# Side-chain requirements of an antibody interface with Microviridae VP5

The starting design was an antibody Fv that lay mainly across the strands of its target, VP5 from Microviridae, with one edge reaching onto the helices. All structures and binding effects described here were predicted by computation, and none is an experimental result.

Target sequence: MILNIYAIRDTKSGYMNPTFELNDAVAMRNFQYACQQTDSMLFACASDFELYQIGWYNTETGSIEDGIPHRFLCSGTDAVMAELNKKE

Starting design: VH: EVKLVESEGGLVQPGSSMKFSCTASGFTLSDYFMAWVRQVPGKGLEWVANINLAGSSADYLDSLKSRFIISRDNAKNILYLQMSSLKSEDTATYYCAREGQVGSHEYWGQGTTLTVSS VL: DIVMTQSQKFMSTSVGDRVSVTCKASQNVKKQLAWYQQKPGQSPKALIYSASYRHSGVPDRFTGSGSGTDFTLTINNVQSEDLAYFCQQTRSTVWTFGGGTKLEIK

The predicted pose of the binder on its target:
């Protein structure tokens, strides 16, 4: 099976440690949650952070393929705004 | 069942504007990148644009970037393509598509035809 | 842009045959290549992603192979109707398509 490789980019310092997720919806939910932790840099400086898919991983062969260009899912600002809209 | 339905096409004159909509059902639109692909007579398939989950970022075919705008309304499960300053070379069948594995398009609408002719 | 070339625009074949549809990229696209089928009057249908992986519900008579610049879609047990096959590179935006290969089934 193929897993997607995601990373949060700090526009000031570079990419944070990658994660392996099944799909964009899971990666987005996890990023939104991280951006809502009010004692975190992701909350305080949300506009500095961006979520990308950077590749994929084949669990059957162990091969990793890079995704170039990296696929931009959303910004930390998008993630914070999406949570505010979900309060309906 | 995943379903994508484009709005009605038409015949317009050069220089006109037109907006297509694509209504999605059977899935949550905000979970996916969405795309427009057109089939130009004589040139085959041409990727037009895509838009990220939140609708905050879009990529375009360079030649269309100044005239075409992709957008989405996630609350209504609708994808849009706004086209302005239309030219005869924009004559094509336009497909709404769900974009999956980097550029891959697993689900397509039925297509809607735009004819730009004087 | 990366140009995708399908050098054979038409291929004659018979029901039950094995055919190979080829696609050449102007640049190395690694394994980031998709294949589509289009029947007359219908929208394209996704067959293969990442050069060799079948989409859900696609029969195993469709096999994708290749990497880099040279790719092949192999169709075993060809079935009736005129069908078109398109490749698409998924390495770099814009996701360019090949010009298509149409099977003429006799």

Binder residues carry the prefix H: (heavy chain) or L: (light chain), and target residues carry none. Numbering is sequential along each chain, not by an antibody scheme.

In CDR-H1, H:D31 rested on A25 and H:F33 on R71 and L73. CDR-H2 touched D24, M28, F72 and D78, and hydrogen-bonded to the L73 backbone through H:N52. H:V102 of CDR-H3 and L:Q32 of CDR-L1 both met W56. L:K30 and L:R91 formed salt bridges with D66, while L:Y53 lay against I2 and hydrogen-bonded to N58. Each variant was compared with its parent sequence, the best design up to that point.

## The surface around W56

Relative to the starting design, L:Q32N made the Fv a poorer predicted binder. Glutamine had leaned on W56, whereas the variant could not be placed reliably on the target. Asparagine keeps the amide but is one methylene shorter, so it may have lacked the necessary reach.

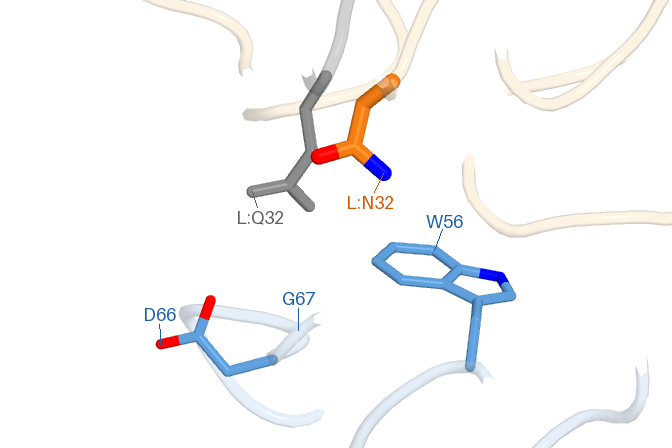
L:Q32N is shown with W56, D66 and G67, the old side chain in gray, the new in orange and target residues in blue. Here and below, any dashes link polar atoms that lie close in one sampled model; the text goes by what most predictions agree on, which may be fewer bonds.

Following L:Q32R, the Fv was predicted to bind more strongly, and this variant became the parent sequence. Arginine preserved the W56 contact, and H:L53 gained one with L73. A long, positive side chain plausibly suited an aromatic ring with the acidic E65 and D66 nearby.

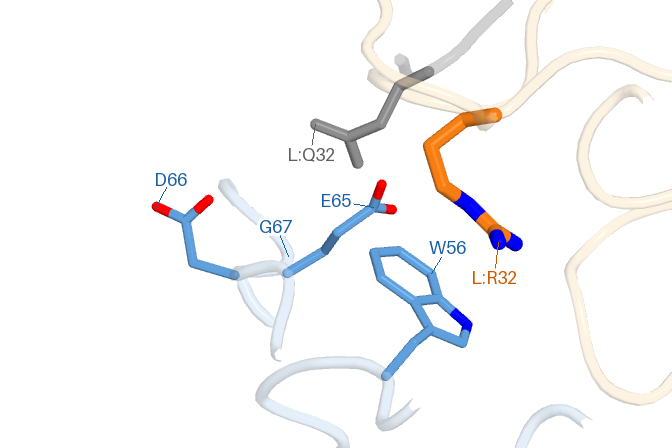
L:Q32R is shown with W56, E65, D66 and G67.

The H:V102G mutation boosted predicted affinity and was carried forward. Valine had lain against I2 and W56, while glycine only grazed W56. Elsewhere, H:E99 gained a salt bridge with R71 and L:R32 came against E65. Removing the branched side chain may have let neighboring residues settle closer.

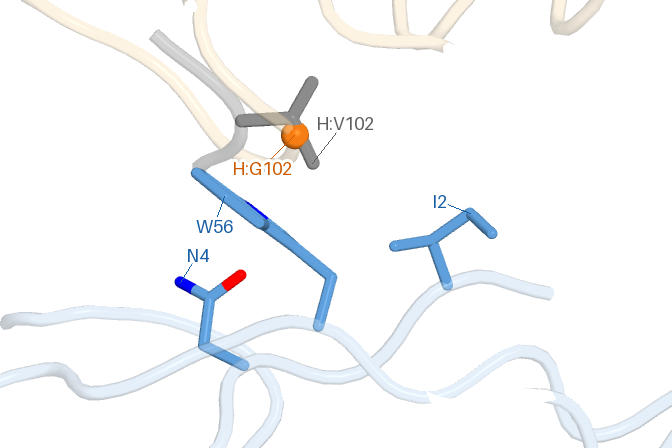
H:V102G is shown with I2, N4 and W56.

## The R71–L73 strand

H:F33R yielded a far looser predicted binder than the parent sequence. Phenylalanine had covered R71 and L73, but with arginine no dependable binding orientation emerged. The mutation probably exchanged useful nonpolar contact for repulsion from R71.

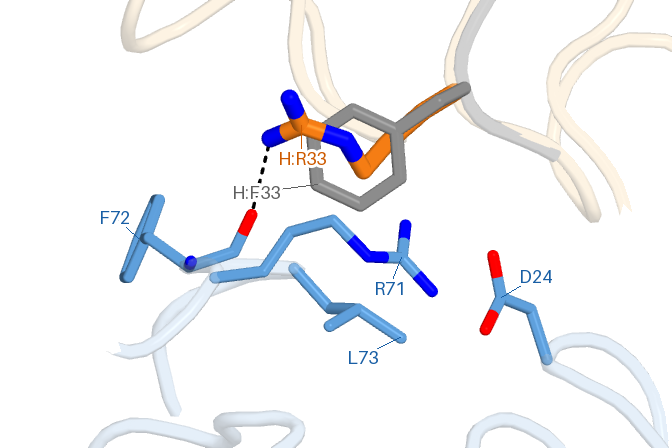
H:F33R is shown with D24, R71, F72 and L73.

The computed verdict on H:F33W together with H:S56D was reduced binding. Tryptophan kept the R71 contact but met F72 instead of L73. H:S56 had only brushed F72 and D78, whereas aspartate pressed on F72 and put a negative charge near D78. H:L53 and L:W95 gained contacts with D24 and R71, respectively, but the backbone hydrogen bond between H:L53 and L73 disappeared. Ring bulk, charge repulsion or both could have been responsible.

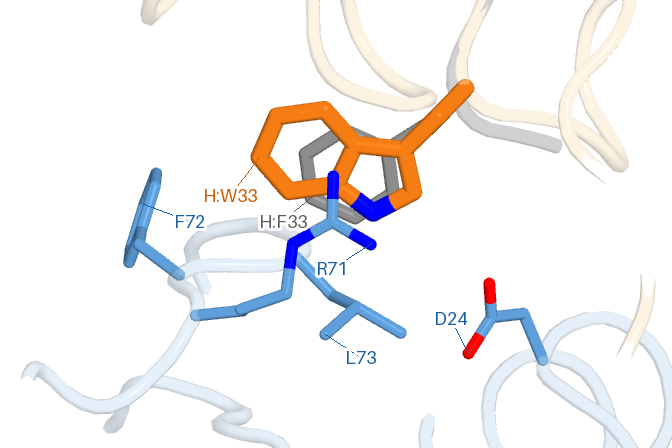
H:F33W is shown with D24, R71, F72 and L73.

## The acidic pair and the A25 edge

When H:Q101N and L:K30R were introduced together, predicted binding improved, and both entered the parent sequence. H:Q101 had skimmed L22, and asparagine skimmed both L22 and N23. L:R30, like the lysine before it, lay along E65 and formed a salt bridge with D66. These similar contacts did not explain the gain, and neither mutation could be credited alone.

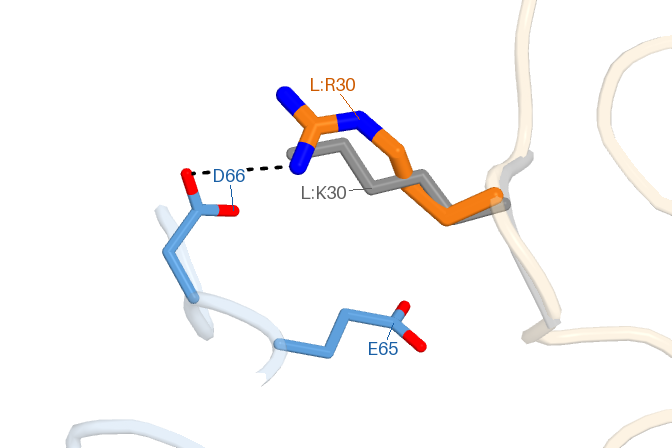
L:K30R is shown with E65 and D66.

H:D31E produced a roughly equivalent predicted binder, so aspartate was retained. Both acids rested against A25, suggesting that this helical edge tolerated an extra methylene without profiting from it.

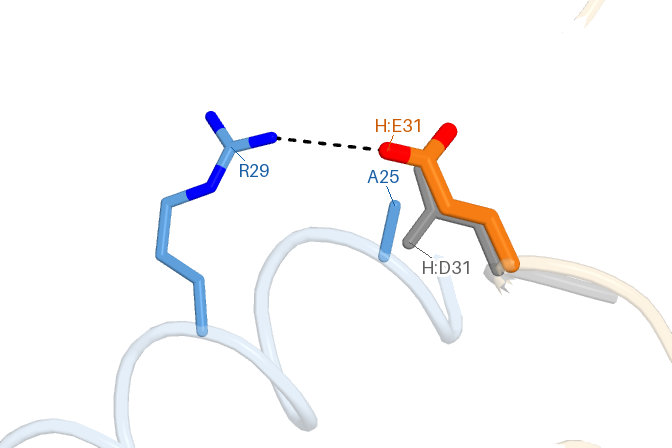
H:D31E is shown with A25 and R29.

## Heavy-chain contacts at L73

After H:F33G, the Fv was expected to bind much more weakly. The side chain that had spanned R71 and L73 was gone, and the complex had no well-defined arrangement. Since glycine adds neither charge nor bulk, the ring itself appeared to matter.

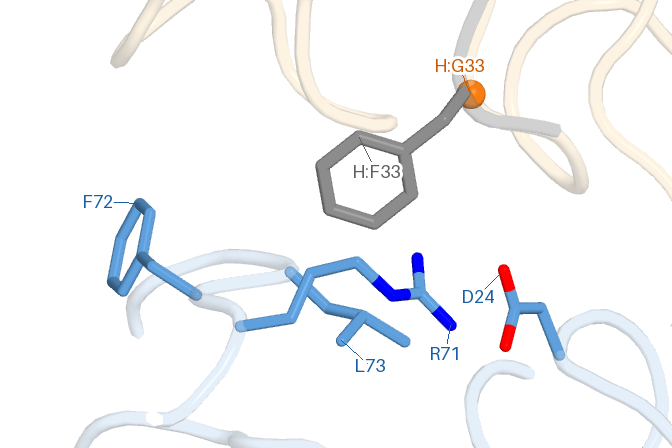
H:F33G is shown with D24, R71, F72 and L73.

The H:N52W mutation severely compromised predicted affinity. Asparagine had both touched L73 and hydrogen-bonded to its backbone, while the tryptophan variant found no convincing placement. A large indole was probably unable to reproduce that compact polar contact.

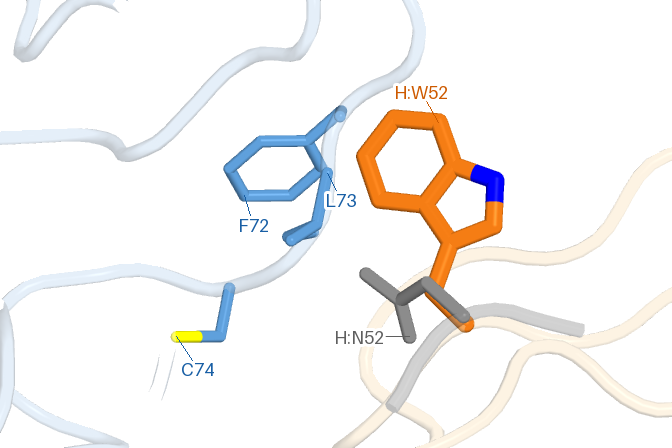
H:N52W, overlaid on the parent sequence's pose, is shown with F72, L73 and C74.

With H:F33L, the modelled binder was much looser than the parent sequence. Leucine is hydrophobic, yet no reliable complex was obtained when it replaced the ring on R71 and L73. The site seemed to need a flat aromatic face, perhaps to stack against R71.

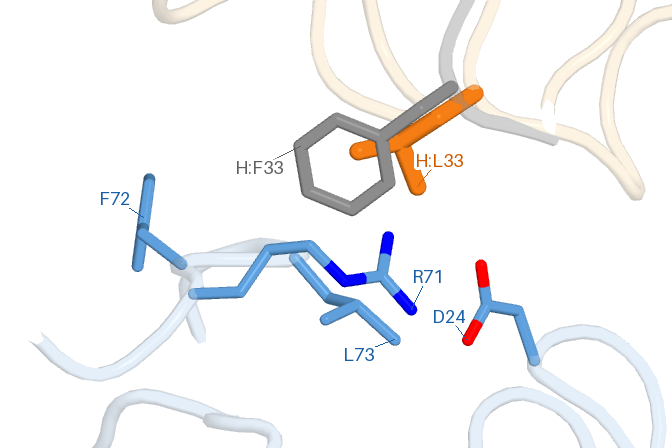
H:F33L is shown with D24, R71, F72 and L73.

## Light-chain contacts around E65 and D66

The predicted verdict on L:R30Q was weaker binding. Glutamine still lay along E65, but the salt bridge with D66 became a hydrogen bond, and L:R32 lost its close fit against E65. Positive charge, which lysine and arginine had both supplied, was the likely missing feature.

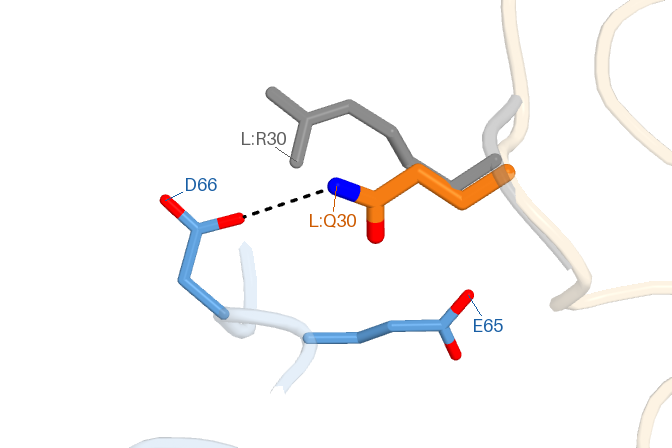
L:R30Q is shown with E65 and D66.

Introducing L:R32Y with L:Y53Q greatly impaired predicted binding. L:R32 had contacted W56 and E65, forming a salt bridge with the latter, and L:Y53 had covered I2 and hydrogen-bonded to N58 and E60. The double variant had no trustworthy docked position. Loss of the charge at one site or the ring at the other could have contributed.

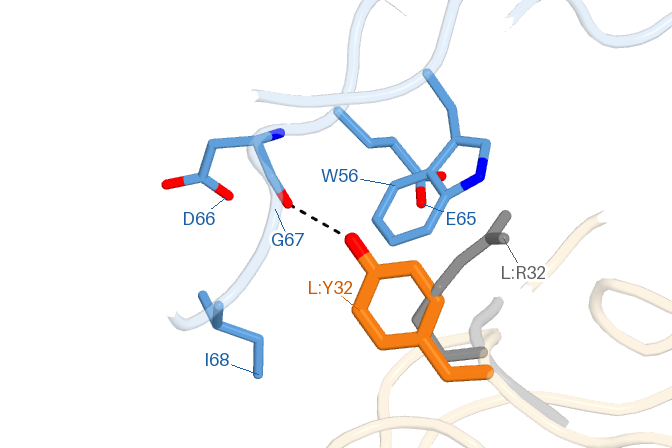
L:R32Y is shown with W56, E65, D66, G67 and I68.

## CDR-H2 and CDR-H3

H:S57L made the Fv a much poorer predicted binder than the parent sequence. Leucine touched F72 as serine had, but the adjacent H:S56 lost a hydrogen bond to D78. The added bulk may have displaced the loop, although the contacts accounted only partly for so large an effect.

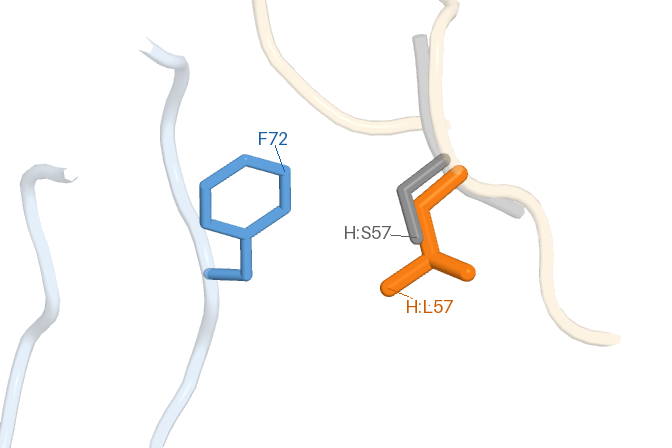
H:S57L is shown with F72.

Following H:G103P, the Fv was computed to bind far more strongly, and the variant became the parent sequence. Glycine had made no consistent contact, and proline only lightly touched W56 and R71. The larger changes lay elsewhere: H:N101 gained a hydrogen bond to N4, L:R30 gained one to the D66 backbone, and L:Y53 reached M1. These came at the expense of the close fit of L:R32 against E65, though not its salt bridge, and of the hydrogen bond and salt bridge between L:R91 and D66. Proline restricts the backbone and may have held CDR-H3 in a favorable shape.

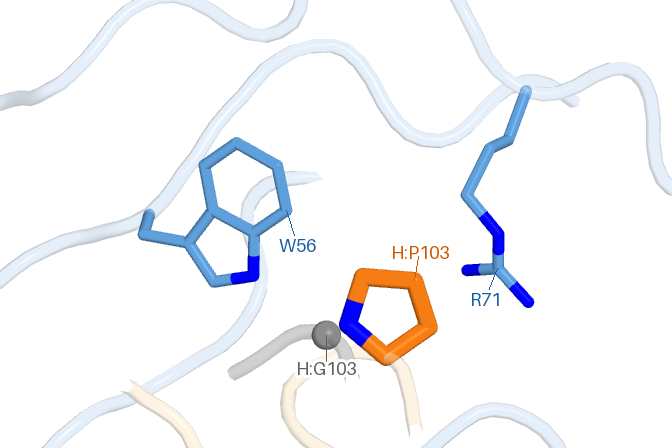
H:G103P is shown with W56 and R71.

## CDR-L1 between W56 and E65

The L:R32W mutation sharply lowered predicted affinity. Tryptophan contacted W56 and E65 but could not replace arginine's salt bridge. L:R30 also lost contact with E65, L:Y53 with M1, and L:R91 its hydrogen bond to the I68 backbone. The bulky, neutral ring seemed to have disturbed the wider light-chain interface.

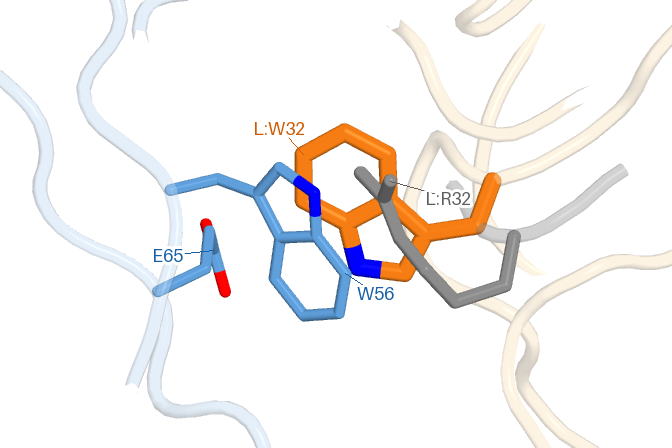
L:R32W is shown with W56 and E65.

L:R32V gave a far looser predicted binder than the parent sequence. Valine still touched W56, but the E65 salt bridge was lost, as were the hydrogen bonds from H:N101 to N4 and the L22 backbone. A restored salt bridge between L:R91 and D66 did not compensate. Contact with W56 thus appeared insufficient without length and charge.

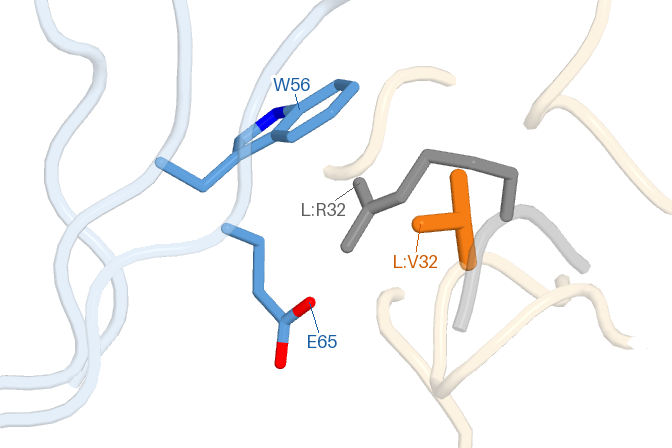
L:R32V is shown with W56 and E65.

## The complete interface

The best design combined H:Q101N, H:V102G, H:G103P, L:K30R and L:Q32R. Its interface was modelled with confidence, and it was predicted to bind far better than the starting design.

Final design: VH: EVKLVESEGGLVQPGSSMKFSCTASGFTLSDYFMAWVRQVPGKGLEWVANINLAGSSADYLDSLKSRFIISRDNAKNILYLQMSSLKSEDTATYYCAREGNGPSHEYWGQGTTLTVSS VL: DIVMTQSQKFMSTSVGDRVSVTCKASQNVRKRLAWYQQKPGQSPKALIYSASYRHSGVPDRFTGSGSGTDFTLTINNVQSEDLAYFCQQTRSTVWTFGGGTKLEIK

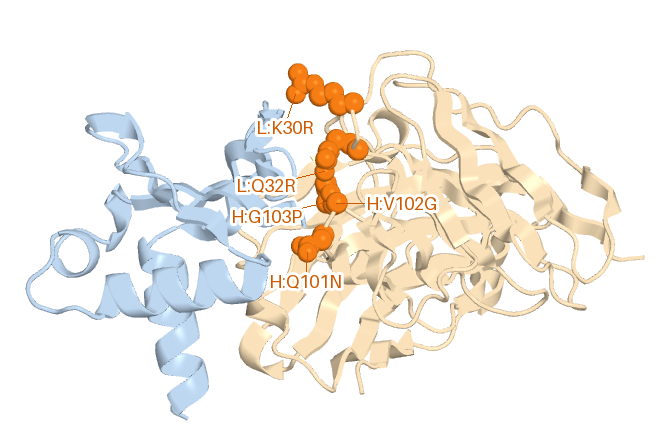
The final complex is shown with the target in pale blue, the binder in pale orange and side chains that differ from the start as orange spheres.

The predictions favored an interface anchored in two regions. Along the R71–L73 strand, they called for phenylalanine at H:33, compact hydrogen-bonding asparagine at H:52 and small serine at H:57. At W56, E65 and D66, they favored long, positive side chains, with arginine at both L:30 and L:32. Between these regions, CDR-H3 did best with glycine at H:102 and proline at H:103, a setting in which H:N101 hydrogen-bonded to the target. H:31 accepted either acid.

The models argued against nonaromatic residues at H:33, added bulk at H:52 or H:57, and neutral replacements for the two CDR-L1 arginines. Tryptophan at H:33, an acid at H:56 beside D78 and removal of the L:Y53 ring also warranted caution, although each was tested only alongside another mutation.